Side-chain substitutions in a minibinder against MntR

The target was the bacterial transcriptional regulator MntR: MRESGEDYLETVLELEQELGVVRLTDVAAKLHVTKPSANRAMKVLQVDGYIHQESYGTIELTAKGRLKASQVYNRHKVLTTFLGSILGLDAEIAEADACRMEHVLSAETMERLAAFIDDRQQHGGA

The starting minibinder was: GETKRERARRLGRKFAKMLRELAAYNKRLAKSDALSDDEKEEAKRIVKIAMNLLNFTLGELAQ

Predicted complex (target, then binder):
């Protein structure tokens, strides 16, 4: 899956939690993209089995989609937590760098970073 | 006006809530007939990472 598709899935997950019901216009607004661009991305994600688009215009995650969106959300948050809270980077820099990094790092790296973050809390981190 | 510290704590609580929900539902995905064995294992990894982040976030909120 392309990096932009991952961003769309993460966004659908976040909007579902915020709004309960996700519509194409919500996705476009949150990502600051045009409605046609969001529509094209949603159709690709639907073909690939990550979402359903209902006949009423709502967007729902499939089980596969929720798994992938959760993975992307976790990866983003591991990086922003490490860069911001542990390395002390400014929030804007940490967010921008996390967005750049999350698409190129391995799952093993993410697991080890998450464990490191937890370990600092248990062994002297605050 | 909300201070920067108050905002950070509010966002941390929102983050903790999201992580709890994400972990709970991925525990269910780990048992789902709709997922392959590899996908179920990924769901378990997602739970582990989410719990690590949650523990850190709760620790930050407790100080």
């Amino acid at each position: 899956m392309r990096e932009s598709g991952e961003d769309y899935l993460e966004t659908v997950l976040e909007l579902e939690q915020e709004l309960g019901v996700v519509r194409l216009t919500d996705v476009a607004a949150k990502l600051h993209v045009t409605k046609p661009s969001a529509n094209r991305a949603m159709k690709v994600l639907q073909v690939d089995g990550y979402i359903h688009q209902e006949s009423y215009g709502t967007i729902e995650l499939t089980a596969k989609g929720r798994l992938k969106a959760s993975q992307v959300y976790n990866r983003h948050k591991v990086l922003t937590t490490f860069l911001g809270s542990i390395l002390g980077l400014d929030a804007e820099i940490a967010e921008a760098d996390a967005c750049r990094m999350e698409h190129v790092l391995s799952a093993e790296t993410m697991e080890r970073l998450a464990a490191f973050i937890d370990d600092r809390q248990q062994h002297g981190g605050a | 006006g909300e201070t920067k510290r108050e905002r950070a704590r509010r966002l941390g609580r929102k983050f903790a809530k999201m992580l709890r929900e994400l972990a709970a539902y991925n525990k269910r995905l780990a048992k789902s007939d709709a997922l392959s064995d590899d996908e179920k294992e990924e769901a378990k990894r997602i739970v582990k990472i989410a719990m690590n982040l949650l523990n850190f976030t709760l620790g930050e909120l407790a100080q």

All structures, and all judgments of whether a change helped, hurt or preserved binding, were computed rather than measured.

The first variant carried Tyr25→Phe in helix 1 of the binder, where the tyrosine lay against the target's Arg66. Due to this substitution, the predicted interaction was severely undermined, and the starting design remained the parent. The variant could not be placed on the target with confidence. Phenylalanine lacks only the hydroxyl, which suggests that this group mattered, although the contacts showed no hydrogen bond to explain why.

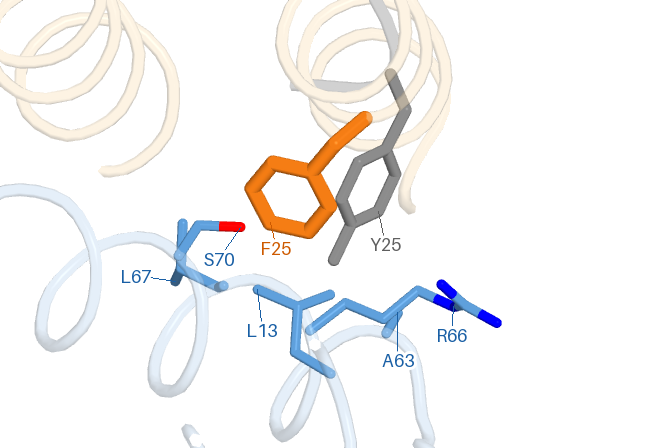
Tyr25→Phe overlaid on the parent's pose, with the old side chain gray, the new one orange, and target residues Leu13, Ala63, Arg66, Leu67 and Ser70 blue. Throughout, dashed lines are the polar contacts of just the one model drawn; some don't hold up in repeat predictions, and the text doesn't count them.

In binder helix 2, Glu42→Trp replaced a glutamate that touched the target's Leu67 and hydrogen-bonded to its Gln71. When tryptophan was introduced, the computed verdict for binding was a large impairment. No reliable complex emerged. A bulky indole probably could neither reproduce the carboxylate's hydrogen bond nor fit the same space.

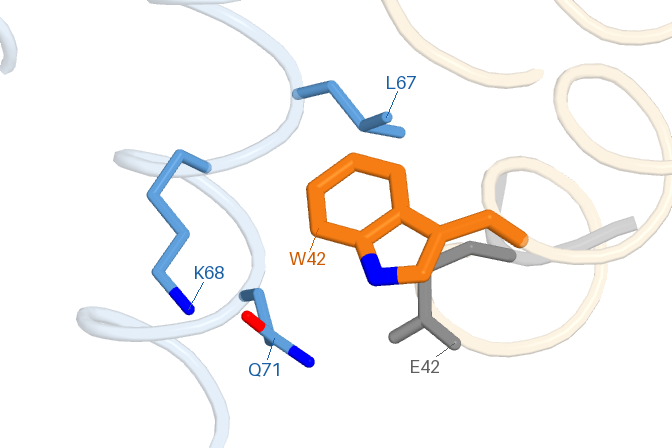
Glu42→Trp overlaid on the parent's pose, beside target residues Leu67, Lys68 and Gln71.

One turn along, Ile46→Gln changed a binder residue that contacted Leu67, Ser70 and Gln71 of the target and shared a backbone hydrogen bond with its Asn74. With glutamine, predicted binding came out far stronger, and this variant became the parent. Gln46 gave up Leu67 and Ser70, kept the other contacts and added a side-chain hydrogen bond to Asn74. Elsewhere, binder Leu22 reached target Leu13, and binder Lys48 formed a salt bridge with target Glu111. An amide likely suited this largely polar patch better than a hydrocarbon, which covers polar groups without satisfying them.

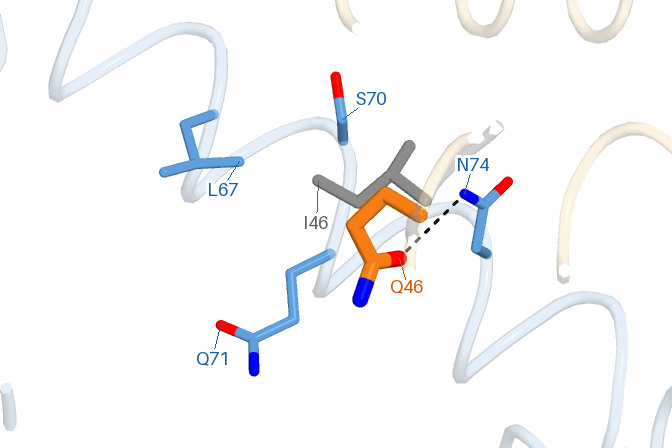
Ile46→Gln with target residues Leu67, Ser70, Gln71 and Asn74.

Asn26→Met, in binder helix 1, replaced an asparagine that hydrogen-bonded to the target's Ser70. Toward MntR, this variant was predicted to be a worse binder than the parent, and it was dropped. Methionine lay against target Arg66, Leu67 and Ser70, but the hydrogen bond was gone, as was the contact between binder Leu22 and target Leu13. Broader packing apparently did not repay the loss of a specific polar interaction.

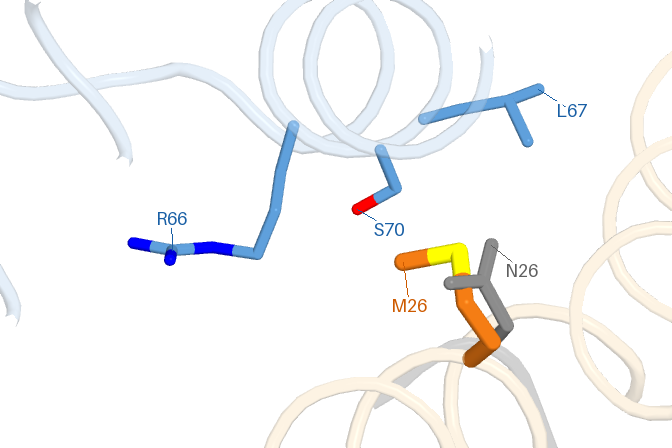
Asn26→Met with target residues Arg66, Leu67 and Ser70.

Leu22→Val shortened a side chain in binder helix 1 that touched the target's Leu13, Ser70 and Tyr73. The calculation suggested that this rendered the binder more potent at binding, and the substitution was carried forward. Val22 retained only Tyr73, so the contacts alone did not explain the gain. Leucine's particular shape may have fitted awkwardly here despite touching more of the target.

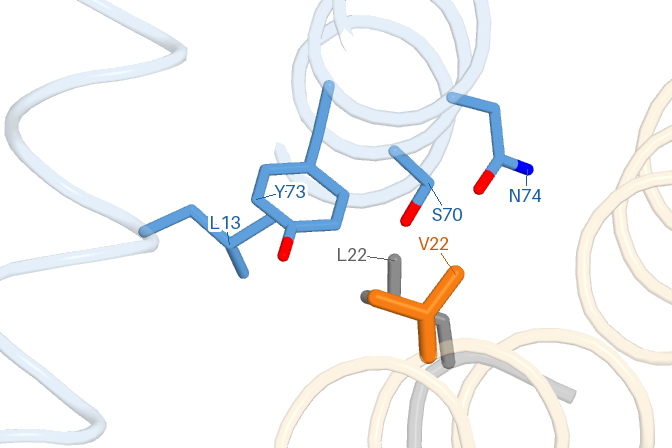
Leu22→Val with target residues Leu13, Ser70, Tyr73 and Asn74.

Next door, Glu21→Tyr replaced a binder glutamate that by now only grazed the target's Gln17. Owing to the tyrosine, the modelled interaction was reinforced, and this variant took over as parent. Tyr21 rested on target Glu16 and Gln17 and hydrogen-bonded to Glu16, while binder Leu19 gained contact with target Tyr73. Target Glu111 meanwhile lost its salt bridges to binder Arg45 and Lys48 and its contact with binder Ile49. Exchanging a negative charge near Glu16 for a ring bearing a hydrogen-bond donor plausibly outweighed those losses.

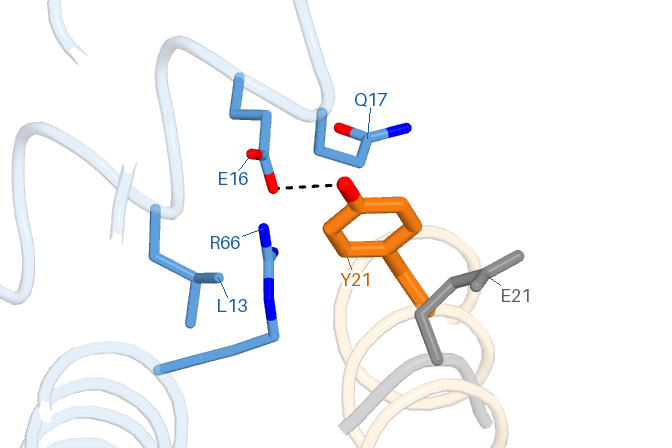
Glu21→Tyr with target residues Leu13, Glu16, Gln17 and Arg66.

Asn52→Ile altered a position in binder helix 2 that touched the target's Asp118. Once isoleucine was introduced, the computed verdict was essentially no change, so the parent stayed. Ile52 contacted target Ala114 and Ile117 as well as Asp118, and binder Ile49 also reached Ala114. The added nonpolar contact may have been offset by placing a hydrocarbon against an aspartate.

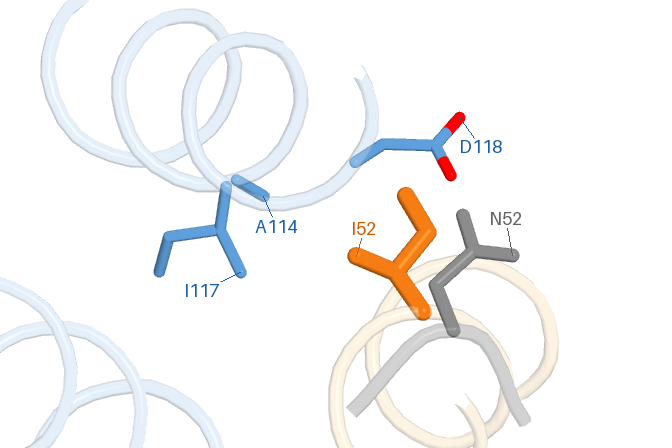
Asn52→Ile with target residues Ala114, Ile117 and Asp118.

Met18→Val, in binder helix 1, replaced a methionine that stretched across the target's Leu13, Glu14, Gln17 and Tyr73. With valine, predicted binding came out weaker than for the parent. Val18 held on to Gln17 and Tyr73 only, and a new hydrogen bond from binder Tyr21 to target Arg66 did not make up the difference. Methionine's length and flexibility were probably needed to span this surface.

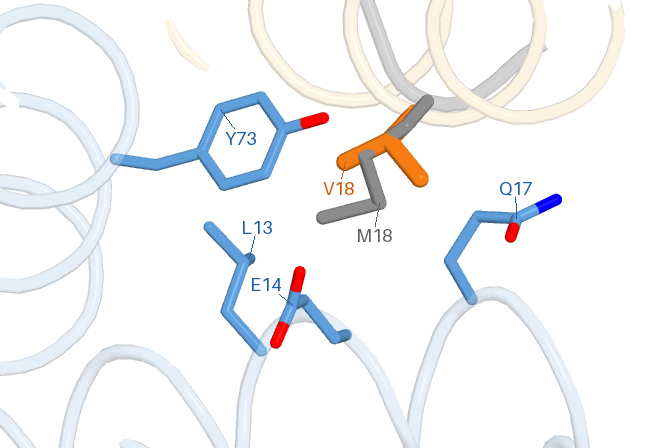
Met18→Val with target residues Leu13, Glu14, Gln17 and Tyr73.

Tyr21→Trp enlarged the binder ring that lay on target Glu16 and Gln17 and hydrogen-bonded to Glu16. Against MntR, the variant was modelled as a poorer binder than the parent, and tyrosine was retained. Trp21 touched both residues and added target Leu13, but it made no hydrogen bond, and binder Leu19 came away from target Tyr73. Tyrosine's advantage thus seemed to depend on its well-placed hydroxyl more than on aromatic area.

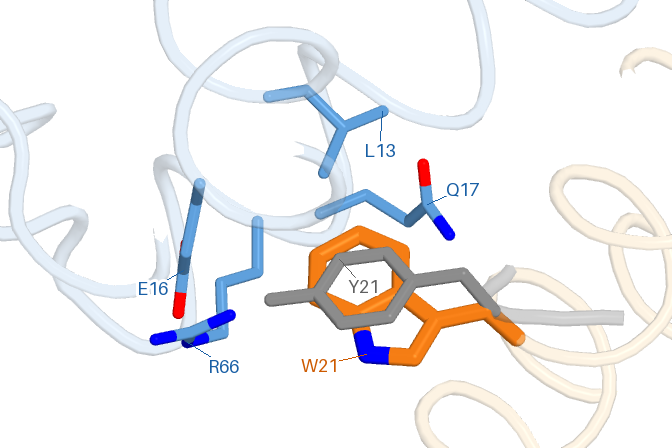
Tyr21→Trp with target residues Leu13, Glu16, Gln17 and Arg66.

Tyr25→Ala cut the binder side chain lying against the target's Arg66 back to a methyl group. By prediction, this left the binder far less potent at binding than the parent. No dependable bound arrangement was found. An aromatic ring offers a broad face to an arginine side chain, and alanine presumably had too little surface to stand in for it.

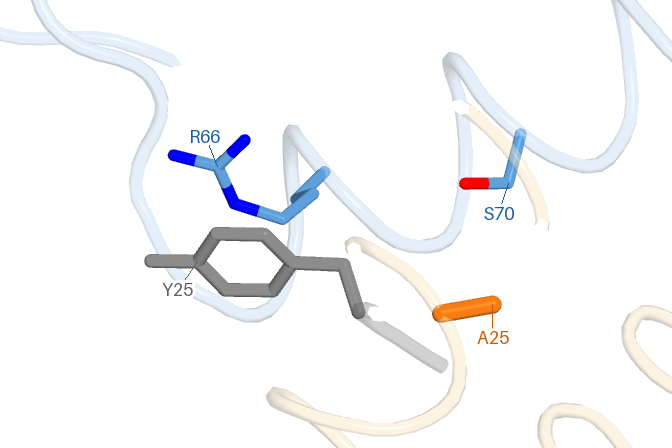
Tyr25→Ala overlaid on the parent's pose, beside target residues Arg66 and Ser70.

Ile49→Leu moved the branch point of a side chain in binder helix 2 that touched the target's Asn74. The predicted interaction was undisturbed by the exchange, which was not carried forward. Leu49 kept Asn74 and added target Val78, and binder Leu19 picked up target Lys77. The site appeared to accept either aliphatic shape, with no evident benefit from the extra contacts.

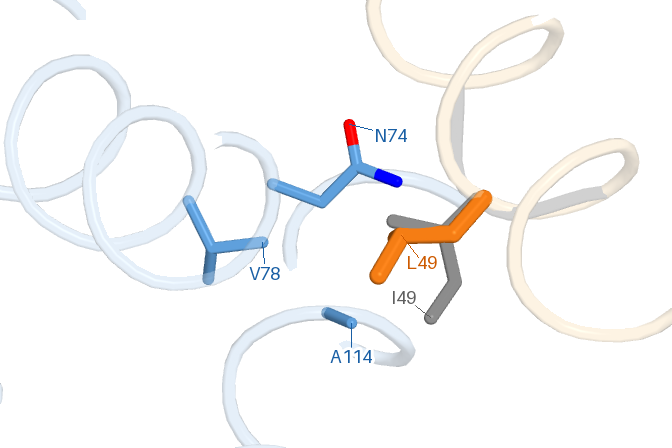
Ile49→Leu with target residues Asn74, Val78 and Ala114.

Leu11→Arg put a charge on binder helix 1 where the leucine had no persistent contact with the target. When arginine was introduced, the computed verdict was no real change, and the parent was kept. Arg11 likewise found no lasting partner. Elsewhere, binder Phe15 gained target Tyr73 and binder Arg45 regained its salt bridge to target Glu111, while binder Leu19 left Tyr73 and binder Glu60 lost a hydrogen bond to target Ser85. The position probably tolerated the charge because it lay outside the interface.

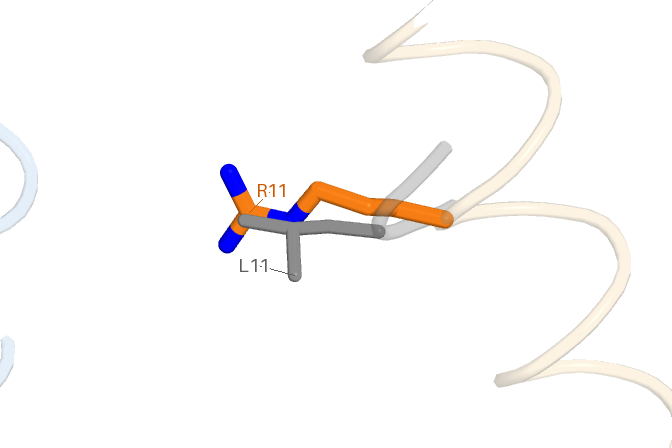
Leu11→Arg, with no target residue near enough to be drawn.

Val22→Gln placed a longer, polar side chain where the binder's valine touched target Tyr73. With glutamine, predicted binding came out about equal to the parent's, and valine stayed. Gln22 traded Tyr73 for target Ser70 and hydrogen-bonded to target Asn74, while binder Gln46 lost its backbone hydrogen bond to that residue. These changes may have cancelled. Since glutamine did as well as valine, small size alone was unlikely to explain valine's advantage over leucine.

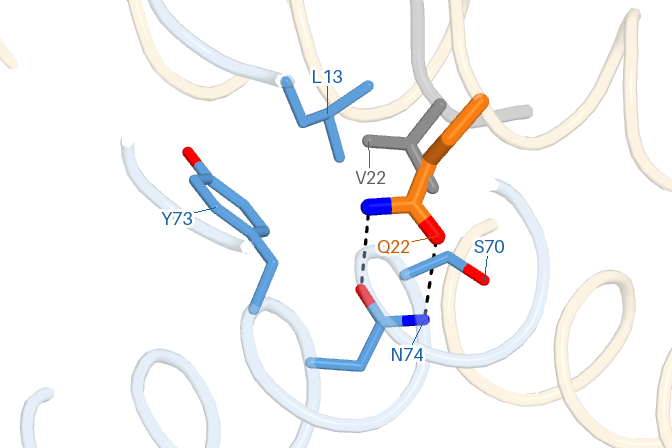
Val22→Gln with target residues Leu13, Ser70, Tyr73 and Asn74.

Tyr25→Met exchanged the binder's ring at target Arg66 for a flexible, nonpolar chain. Toward MntR, this variant was predicted to be a much worse binder than the parent. Its placement was too uncertain for contacts to be read. Hydrophobic length apparently could not replace a flat ring with a polar tip.

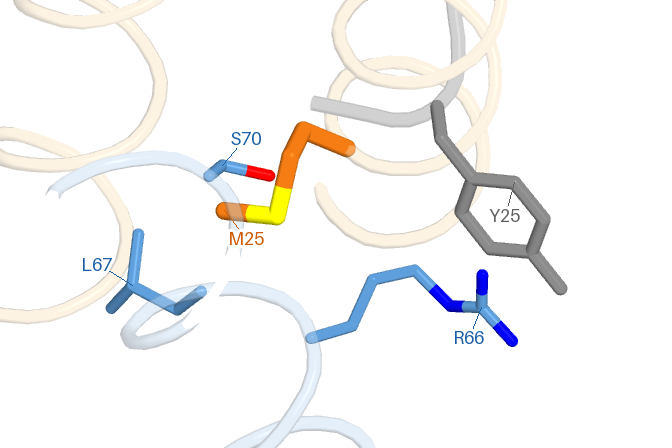
Tyr25→Met overlaid on the parent's pose, beside target residues Arg66, Leu67 and Ser70.

Leu29→Glu, further along binder helix 1, replaced a leucine nestled among the target's Ala63, Arg66 and Leu67. The calculation suggested that this made the binder far less potent at binding than the parent. The binder shifted on the target, Glu29 made no sustained contact, and binder Glu60 lost its hydrogen bond to target Ser85. Despite the nearby arginine, this patch seemed to need nonpolar packing, and burying a carboxylate there would be costly.

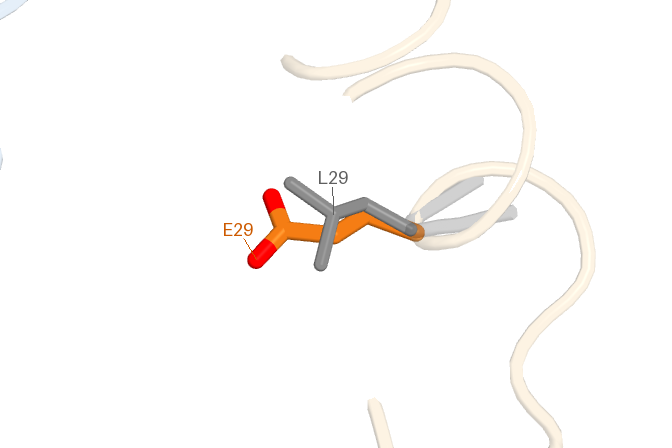
Leu29→Glu with the parent overlaid on the variant's pose and no target residue near enough to be drawn.

Leu29→Pro removed the same binder leucine from target Ala63, Arg66 and Leu67. Due to the proline, the modelled interaction was badly undermined. No trustworthy pose was obtained. Proline lacks both leucine's reach and the backbone NH that a helix uses for hydrogen bonding, so it may have disrupted the helix as well as the packing.

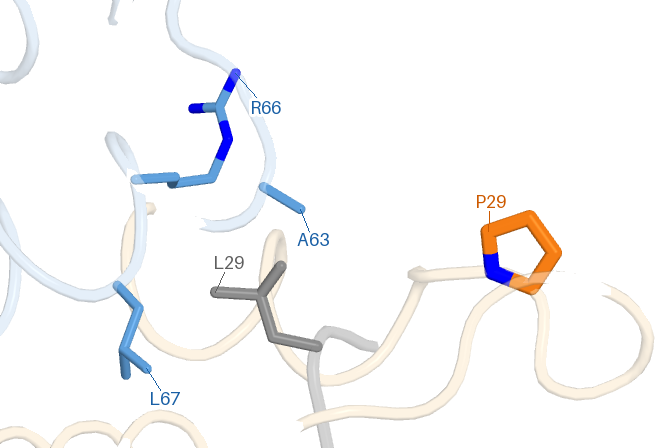
Leu29→Pro overlaid on the parent's pose, beside target residues Ala63, Arg66 and Leu67.

Ile49→His set an imidazole in binder helix 2 where isoleucine touched the target's Asn74. Once histidine was introduced, the computed verdict was severe impairment. The complex could not be modelled with confidence. Given that leucine had been tolerated, the likely problem was the ring's polarity or rigid shape at a site suited to aliphatic side chains.

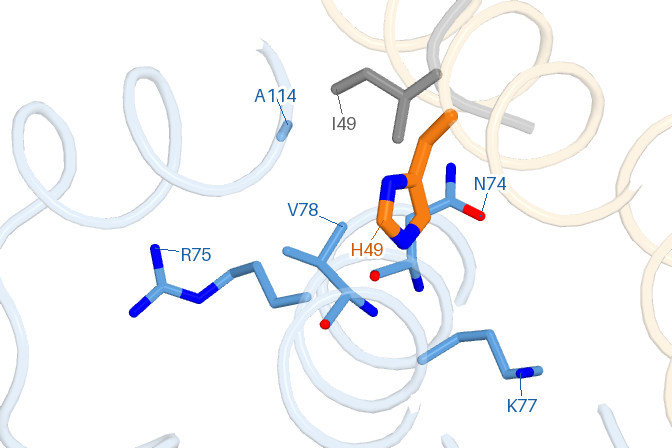
Ile49→His overlaid on the parent's pose, beside target residues Asn74, Arg75, Lys77, Val78 and Ala114.

Phe56→Asp, toward the end of binder helix 2, replaced a ring seated among the target's Thr81, Ser85, Ile117 and Gln121. With aspartate, predicted binding came out far weaker than for the parent. There was no convincing bound structure to inspect. A short, charged side chain would presumably leave the ring's space unfilled and make a poor neighbor for Ile117.

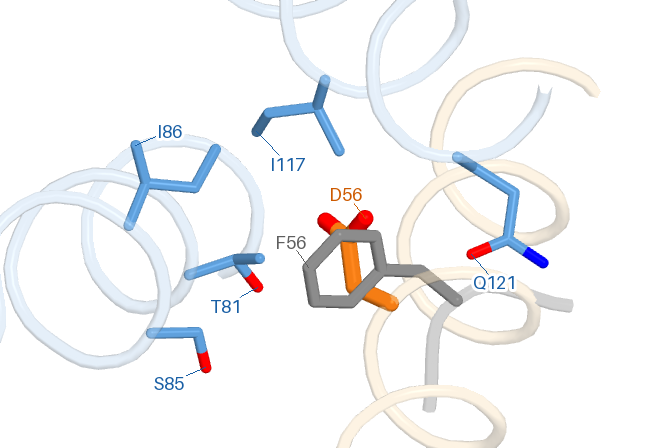
Phe56→Asp overlaid on the parent's pose, beside target residues Thr81, Ser85, Ile86, Ile117 and Gln121.

Tyr25→Ile put a β-branched side chain in place of the binder tyrosine on target Arg66. Against MntR, the variant was computed to be a far worse binder, and the parent stood. Its position on the target was unresolved. Taken with phenylalanine, alanine and methionine, this suggested that the site needed the whole tyrosine, ring and hydroxyl together.

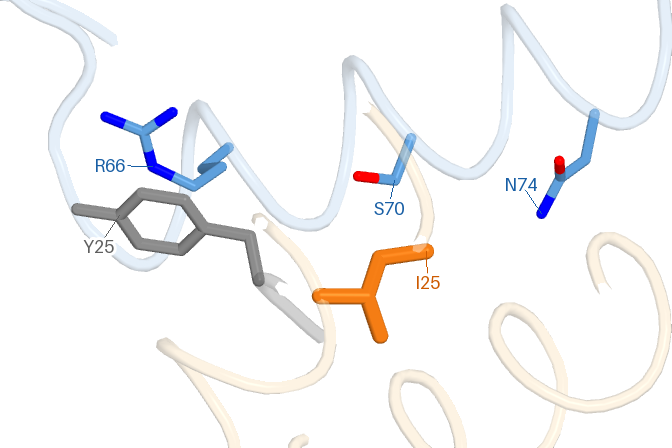
Tyr25→Ile overlaid on the parent's pose, beside target residues Arg66, Ser70 and Asn74.

The best design overall combined Ile46→Gln, Leu22→Val and Glu21→Tyr. It had a confidently modelled interface and was predicted to bind far better than the start.

Its sequence was: GETKRERARRLGRKFAKMLRYVAAYNKRLAKSDALSDDEKEEAKRQVKIAMNLLNFTLGELAQ

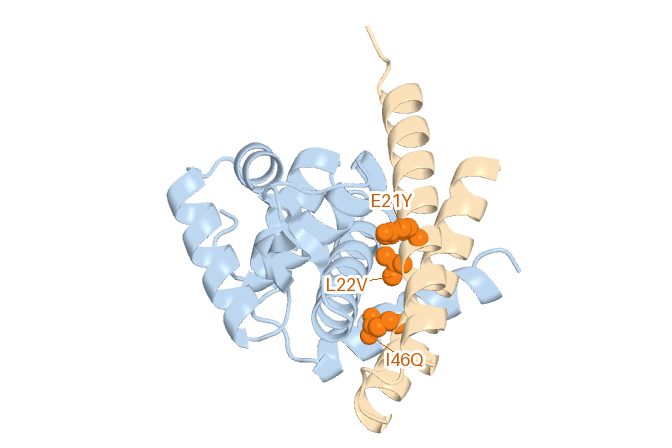
The whole final complex, with the target pale blue, the binder pale orange and the side chains that differ from the start as orange spheres.

On binder helix 1, the predictions favored a long, flexible methionine at 18 across target Leu13, Glu14, Gln17 and Tyr73, and a tyrosine at 21 to hydrogen-bond with target Glu16. Valine and glutamine served about equally at 22. They also favored tyrosine at 25 against target Arg66, asparagine at 26 to bond with target Ser70, and leucine at 29 on the target's Ala63, Arg66 and Leu67. On binder helix 2, they favored polar partners for target Gln71 and Asn74, namely glutamate at 42 and glutamine at 46, which gave the largest gain. Beyond these came isoleucine or leucine at 49, and phenylalanine at 56 among target Thr81, Ser85, Ile117 and Gln121.

The predictions argued against replacing the binder's Tyr25, shortening its Met18, putting acids at 29 or 56, and using proline at 29 or histidine at 49. They also disfavored trading hydrogen bonds for bulk at 21, 26 or 42. Extra packing alone, as at 49 and 52, brought no expected benefit. What they favored was a binder that kept its nonpolar anchors and met the target's polar side chains with well-placed hydrogen bonds.